Binding the negative modulator of initiation of replication from Ferrimonas balearica

How can a small helical protein grip a surface made largely of polar loops and charged side chains? Such groups are already well served by water, so a binder has to repay the cost of displacing it. This was the problem posed by the negative modulator of initiation of replication from Ferrimonas balearica.

The target sequence was: MKYIEIDDELYRYIASNTQQIGESASDILRRLLGLEVTAEAESIPERISEPSMEGVEEAAPVRSAVAEAGVFEELVDDEQLPRQKGAVGRFLYLLDCLYRQHPSAFDGVLAIRGRDRLYFSQSKEALLKASPSANPKQIGASPFWVSANNNTAKKRAILEEVLEILGCQKALAARIAEQV

The starting minibinder, 81 residues long, was: QTRVEKFRGSFLEVIRIVEDPEDLEQVLIQYREFLRKARAYYRDPGDRRIRDDLFEFMEDSYEGTLAQYLPPEAYEDFMNA

Modelled complex:
């Protein structure tokens, strides 16, 4: 939180521009300063959640059973999950685990898309260009970024797609994603 | 209090307490987008596309950004409004 001191004249100016009871000085200043969304097309988010399944047309690798048994099961009831901050924290933590376990395959997540949204990119700027409100977060120390501005149901759906792209069985992917 | 009003109040509280300048910039961008969608909603509250667009944006912003700064009670109040 940031605090500034202002003189009486500025205080009176801000207060005189109050339009609703209970609005803050920050509300008034934002209105007066014209803090604007980028002038180009505002993305008009569709109300449709993005459970679309794209990018799972890979031929199944013969060795996925071995990887599944040793790697994905460890994420069920992972000891660090309760220590993460909210659904966003658990989402980012699980993605980081998956990157560290599958660093060469992880770029497959770049194929995951919503109807009007880009969920993953190796460019923070690309996420912001697709949606200025994306709130991009880096996945651990990886070169990948994800839009964090999603409700929990969307995070779970995204994580299920990531897990399946990496070779996780659907039932296990659902169990892991429920933890978000 | 309506869910829109609760969201605005929660948003304003987060704006007051966020310390990281980059995080604050993201919060301000989301708040401006919220105000635009809310204005459209109040002009035509019967349009389901406009309503769904606003309400989806509020859930995305709350659960993707605001909830980490607010007590759990605020989230319950928002979801139950």
């Amino acid at each position: 939180m940031k605090y500034i001191e202002i003189d009486d004249e500025l205080y009176r100016y801000i207060a005189s521009n109050t339009q609703q009871i209970g609005e803050s000085a920050s509300d008034i200043l934002r209105r007066l300063l014209g803090l604007e969304v980028t002038a180009e097309a505002e993305s008009i988010p569709e109300r449709i959640s993005e459970p679309s399944m794209e990018g799972v047309e890979e031929a199944a690798p013969v060795r996925s059973a071995v990887a599944e048994a040793g790697v994905f099961e460890e994420l069920v009831d992972d000891e660090q999950l309760p220590r993460q901050k909210g659904a966003v924290g658990r989402f980012l933590y699980l993605l980081d685990c998956l990157y560290r376990q599958h660093p060469s395959a992880f770029d497959g997540v770049l194929a995951i898309r919503g109807r009007d949204r880009l969920y993953f990119s190796q460019s923070k700027e690309a996420l912001l260009k697709a949606s200025p409100s994306a709130n991009p977060k880096q996945i651990g120390a990886s070169p990948f970024w994800v839009s964090a501005n999603n409700n929990t149901a969307k995070k779970r759906a995204i994580l299920e797609e990531v897990l399946e792209i990496l070779g996780c069985q659907k039932a296990l992917a659902a169990r892991i994603a429920e933890q978000v | 209090q309506t869910r829109v009003e609760k969201f605005r109040g929660s948003f304003l509280e987060v704006i007051r307490i966020v310390e990281d300048p980059e995080d604050l910039e993201q919060v301000l961008i989301q708040y401006r987008e919220f105000l635009r969608k809310a204005r459209a909603y109040y002009r035509d509250p019967g349009d389901r596309r406009i309503r769904d667009d606003l309400f989806e944006f509020m859930e995305d912003s709350y659960e993707g950004t605001l909830a980490q700064y607010l007590p759990p009670e605020a989230y319950e109040d928002f979801m139950n409004a």

All structures, and every verdict on whether binding rose, fell or held, were computed rather than measured. Each step mutated the baseline, meaning the best design so far. Residues below belong to the binder unless marked as the target's.

Step 1, L24R in helix 2, was predicted to be harmless. Neither leucine nor arginine held a steady contact with the target, although the binder shifted. The starting design remained the baseline.

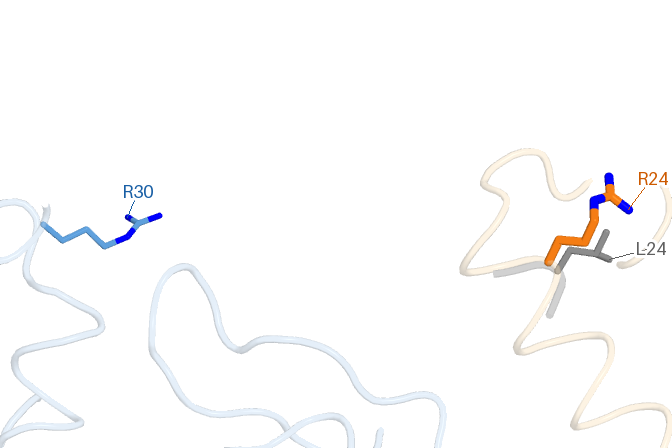
L24R is shown with target R30, with the old side chain gray, the new one orange and the target blue. Dashes in these pictures mark polar contacts in a single prediction; the text counts only contacts that most of the models share.

Step 2, R32G+D60T, gave a large predicted loss, and the binder could no longer be placed reliably. D60 in helix 3 had formed salt bridges with target R117 and K154 and a hydrogen bond to the backbone of target N151, while R32 only grazed the target. Threonine cannot replace that negative charge, but glycine may also have loosened helix 2, so the blame could not be assigned.

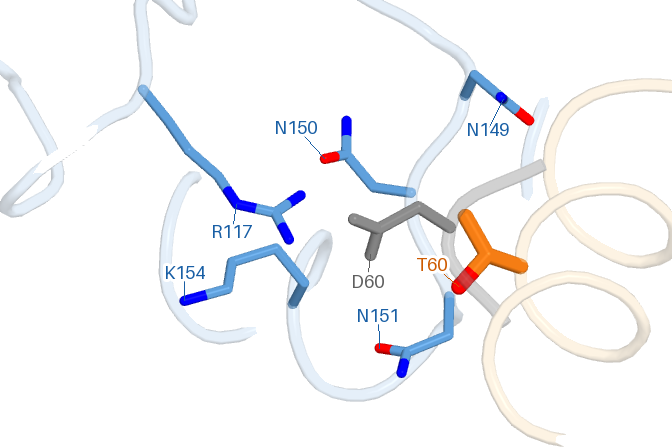
D60T is shown among target R117, N149, N150, N151 and K154.

Step 3, E56K in helix 3, was strongly disfavored by the calculation. Glutamate had paired with target K154, whereas lysine sat near the positive target R117 in a shifted pose. D60 also lost its bridge to target K154. Charge repulsion was the likely cause.

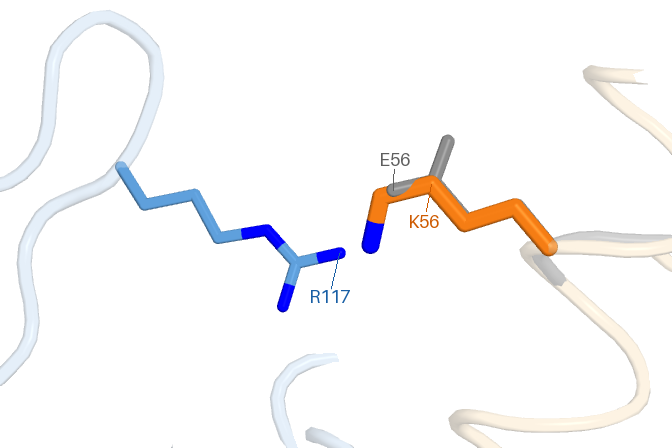
E56K appears beside target R117, with the old binder laid onto the new pose.

Step 4, R8F in helix 1, was expected to enhance affinity. Arginine had lacked a steady partner, while phenylalanine lay against target T18, Q20 and I21. Even a polar loop offers carbon surface, which the ring probably shielded from water. The binder shifted, bringing I15 and R16 into hydrogen bonds with target R12 and S16. This design became the baseline.

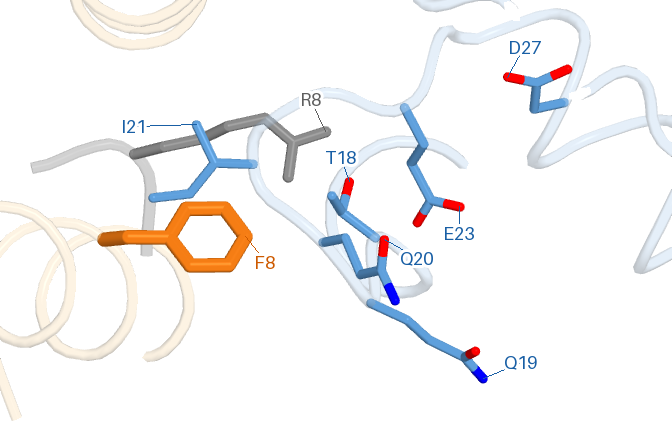
R8F is drawn with target T18, Q19, Q20 and I21.

Step 5, L12E+E19R, brought a slight predicted loss. L12 in helix 1 had brushed target A15 and T18, but neither the glutamate nor the new loop arginine found a lasting partner. The pose moved and F8 left target T18 and I21, which may explain the cost.

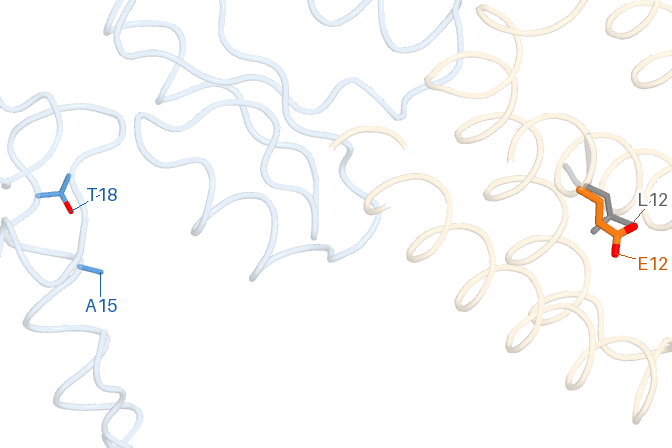
L12E is shown with target A15 and T18.

Step 6, Q30M in helix 2, was predicted to be harmful. Methionine kept glutamine's contact with target S133 and reached target N149, but the salt bridge from D23 to target K137 and hydrogen bonds from Q26 and Y31 disappeared. The added packing apparently did not repay those polar losses.

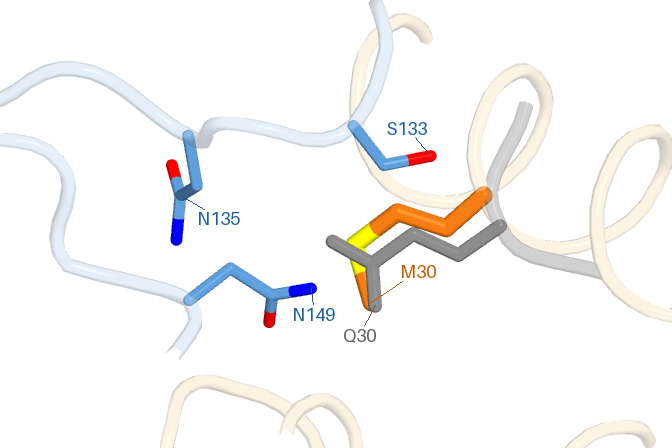
Q30M appears with target S133, N135 and N149.

Step 7, Q26S+D60S, was expected to reduce affinity. In helix 2, S26 lost glutamine's hydrogen bonds to the backbone of target P132 and N135. S60 still touched target N150 but gave up the bridges to target R117 and K154. Either loss could have mattered, though the result echoed the earlier removal of D60.

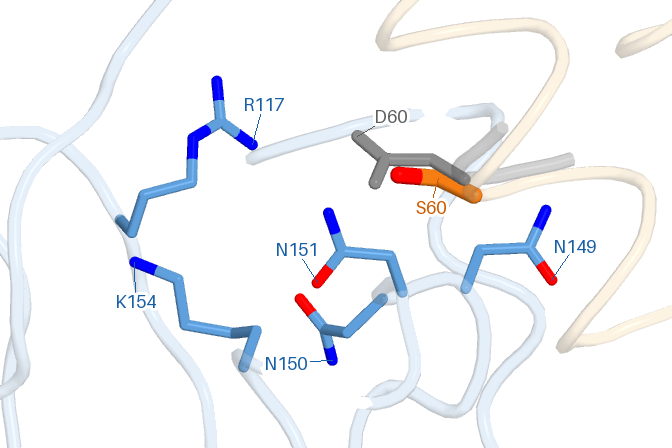
D60S is drawn among target R117, N149, N150, N151 and K154.

Step 8, Q26M, yielded a slight predicted gain. Methionine traded the backbone hydrogen bonds for packing against target S133 and N135, and Q30 gained a hydrogen bond to the backbone of target S133. Reach may therefore have mattered more than polarity at position 26. The mutation joined R8F in the baseline.

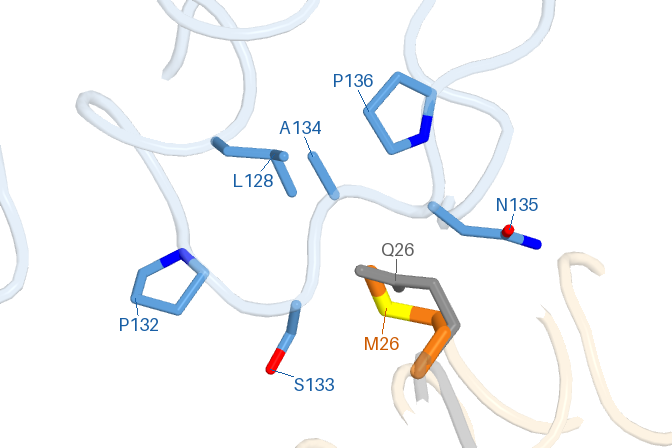
Q26M is shown with target L128 and P132 through P136.

Step 9, R39I in helix 2, left predicted affinity about the same. Arginine had bonded to the backbone of target G22, while isoleucine met target L33 and L35 in an altered pose. F8 lost much of its loop contact, perhaps cancelling the new hydrophobic packing. The mutation was not kept.

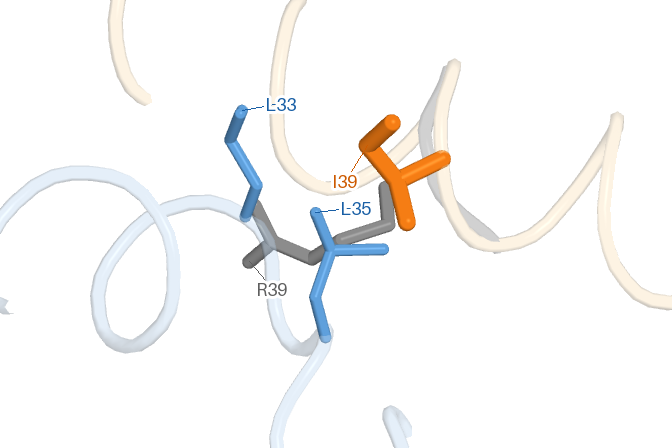
R39I appears with target L33 and L35, with the old binder superimposed on the new pose.

Step 10, R36K in helix 2, was neutral in the calculation and was also set aside. Arginine had no steady partner and lysine only skimmed target E50, as suited a conservative swap at the edge of an interface.

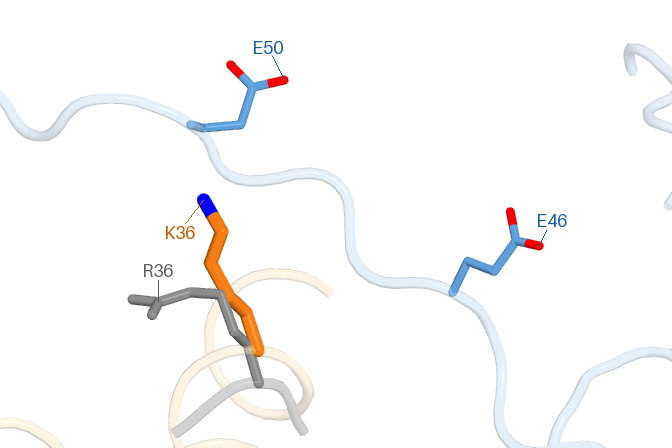
R36K is drawn with target E46 and E50.

Step 11, T65L+Q68E, was favored by the calculation. Both positions lay in the loop after helix 3. Q68 had hydrogen-bonded through its backbone to target K85, and glutamate now formed a salt bridge with that lysine. Leucine gave up threonine's hydrogen bond to target N135 and kept only a light touch. Elsewhere, E56 gained a bridge to target R117. Neither mutation was tested alone, and both entered the baseline.

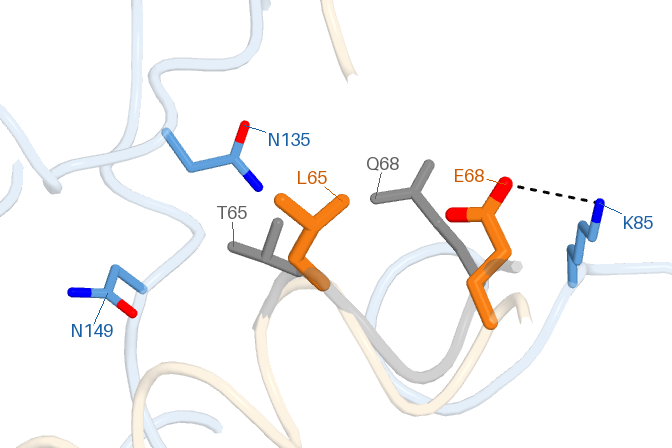
T65L+Q68E is shown with target K85, N135 and N149.

Step 12, L24R+Q30M, was slightly disfavored by the calculation. By now L24 rested against target R12, so arginine there brought like charges together. M30 lost glutamine's hydrogen bond to the backbone of target S133, and a shift drew F8 away from target T18, Q20 and I21. Either mutation could have contributed.

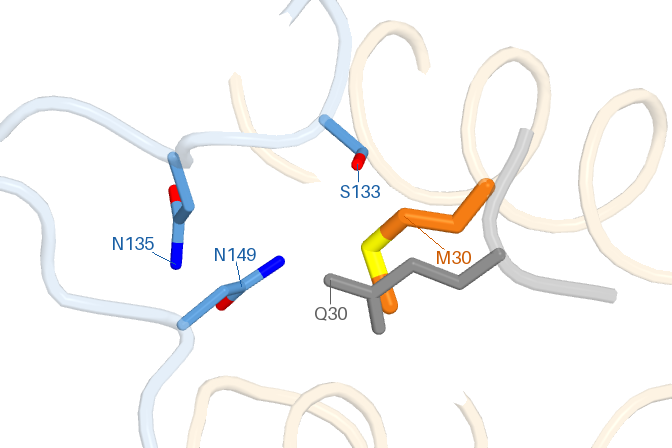
Q30M is drawn beside target S133, N135 and N149.

Step 13, Y75K in helix 4, was expected to reduce affinity sharply. Tyrosine had made no steady target contact and lysine merely grazed target T152, so local contacts did not explain the result. D23 and M26 lost their partners, hinting that the tyrosine supported the binder's own fold.

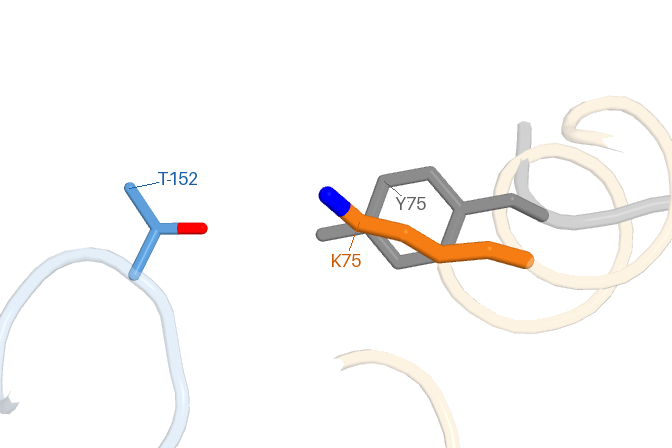
Y75K appears with target T152.

Step 14, L65D, produced a large predicted loss. Aspartate actually engaged the target more than leucine had, with hydrogen bonds to target N135 and N149, but D23 lost its salt bridge and I15 and L28 lost packing. Partly burying a charge against neutral amides may have cost more than the new bonds returned.

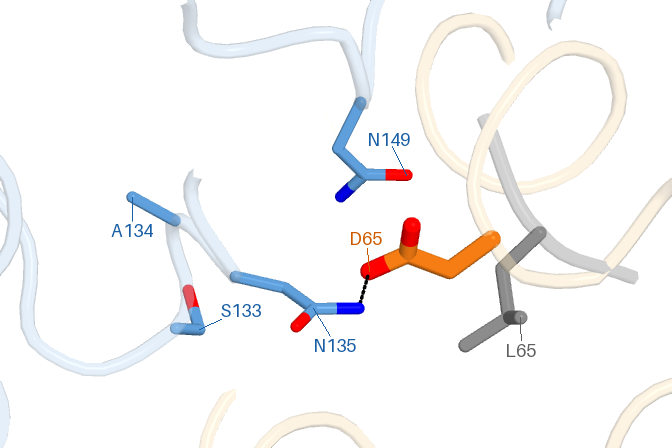
L65D is shown among target S133, A134, N135 and N149.

Step 15, F8R+E59K, caused little predicted change. The ring's contacts with target T18 through I21 were gone, but in a shifted pose arginine paired with target D7 and E9. In helix 3, K59 leaned on target N151 where glutamate had hydrogen-bonded. The new salt bridges may have compensated, so phenylalanine's earlier advantage seemed to depend on context. The baseline kept F8 and E59.

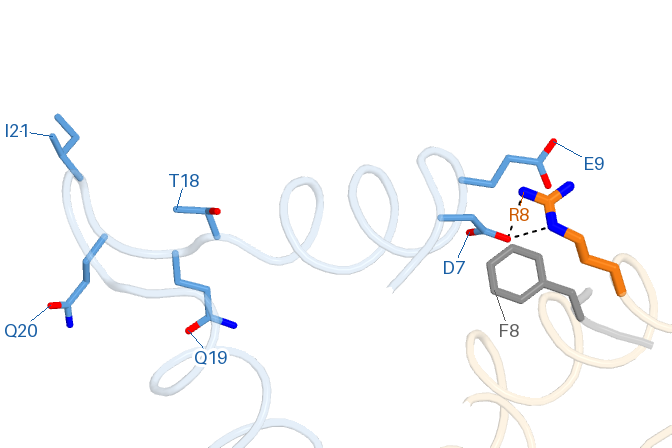
F8R is drawn with target D7, E9 and T18 through I21.

Step 16, I17D+E63T, was predicted to be very harmful and left no trustworthy model of the complex. E63 in helix 3 had lain against target N151 and bonded to the backbone of target T152, which a shorter threonine might not reach. I17 had hardly touched target R12, but a charge there could have disturbed the packing of helix 1. The two effects could not be separated.

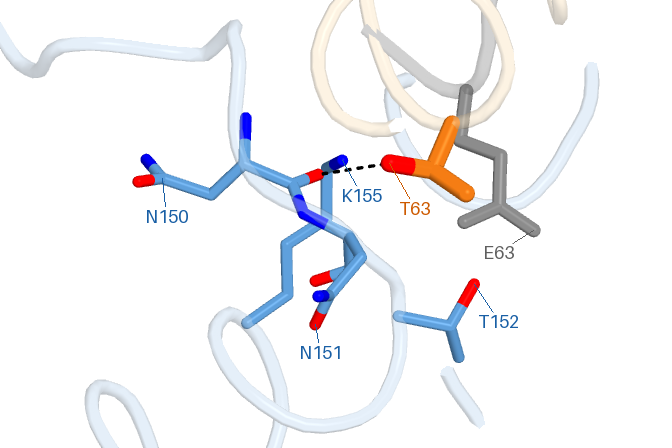
E63T appears among target N150, N151, T152 and K155.

Step 17, S61T in helix 3, was heavily disfavored by the calculation. The backbone of S61 had hydrogen-bonded to target N149, whereas threonine made only glancing contact, and I15, D23 and M26 lost interactions too. A branched side chain probably fitted poorly here, through crowding or strain on the helix.

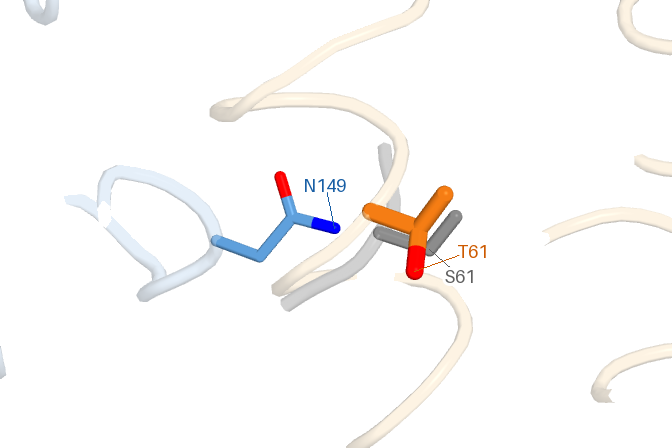
S61T is shown beside target N149.

Step 18, E68Q+E76D, was expected to preserve affinity and was not adopted. Glutamine still lay against target K85 without the salt bridge, and position 76 in helix 4 had no steady contact in either form. The bridge thus seemed dispensable, a caution against crediting it alone for step 11.

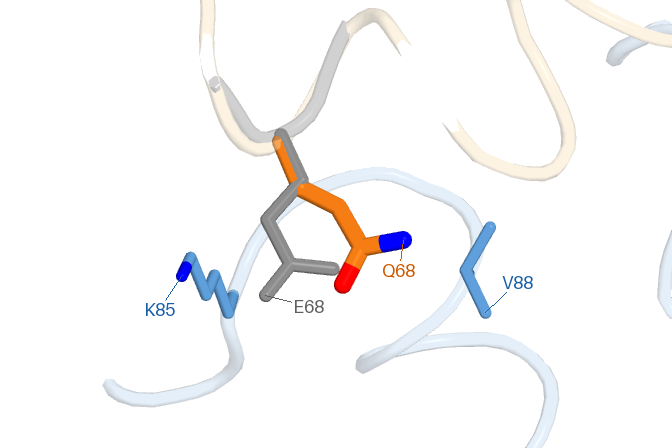
E68Q is drawn with target K85 and V88.

The best design overall carried R8F+Q26M+T65L+Q68E. It showed a large predicted gain over the start, and its interface was modelled with confidence.

Its sequence was: QTRVEKFFGSFLEVIRIVEDPEDLEMVLIQYREFLRKARAYYRDPGDRRIRDDLFEFMEDSYEGLLAEYLPPEAYEDFMNA

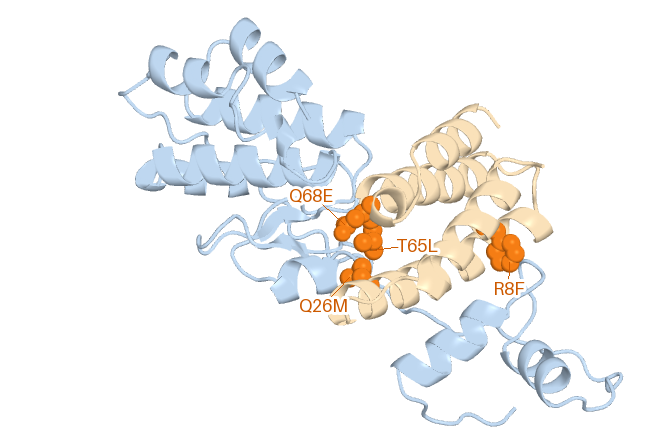
The whole final complex is shown with the target pale blue, the binder pale orange and the side chains that differ from the start as orange spheres.

Taken together, the predictions favored an acidic face on helix 3, with E56 and D60 meeting target R117 and K154, and E63 reaching the backbone of target T152. On helix 2 they favored a long nonpolar M26 beside a hydrogen-bonding Q30, both against the target loop around S133. E22 and D23 paired with target K124 and K137, and although D23 was never mutated, its bridge vanished in several disfavored designs. An aromatic F8 suited the target loop from T18 to I21, while leucine at 65 worked with either glutamate or glutamine at 68 facing target K85.

The predictions argued against a positive charge at 56, a negative charge at 65, branching at 61 and lysine in place of Y75. Shortening or neutralizing the acids at 60 and 63 also looked risky, though that evidence came only from paired mutations. New contacts alone were a poor guide, since they often came at the expense of interactions elsewhere.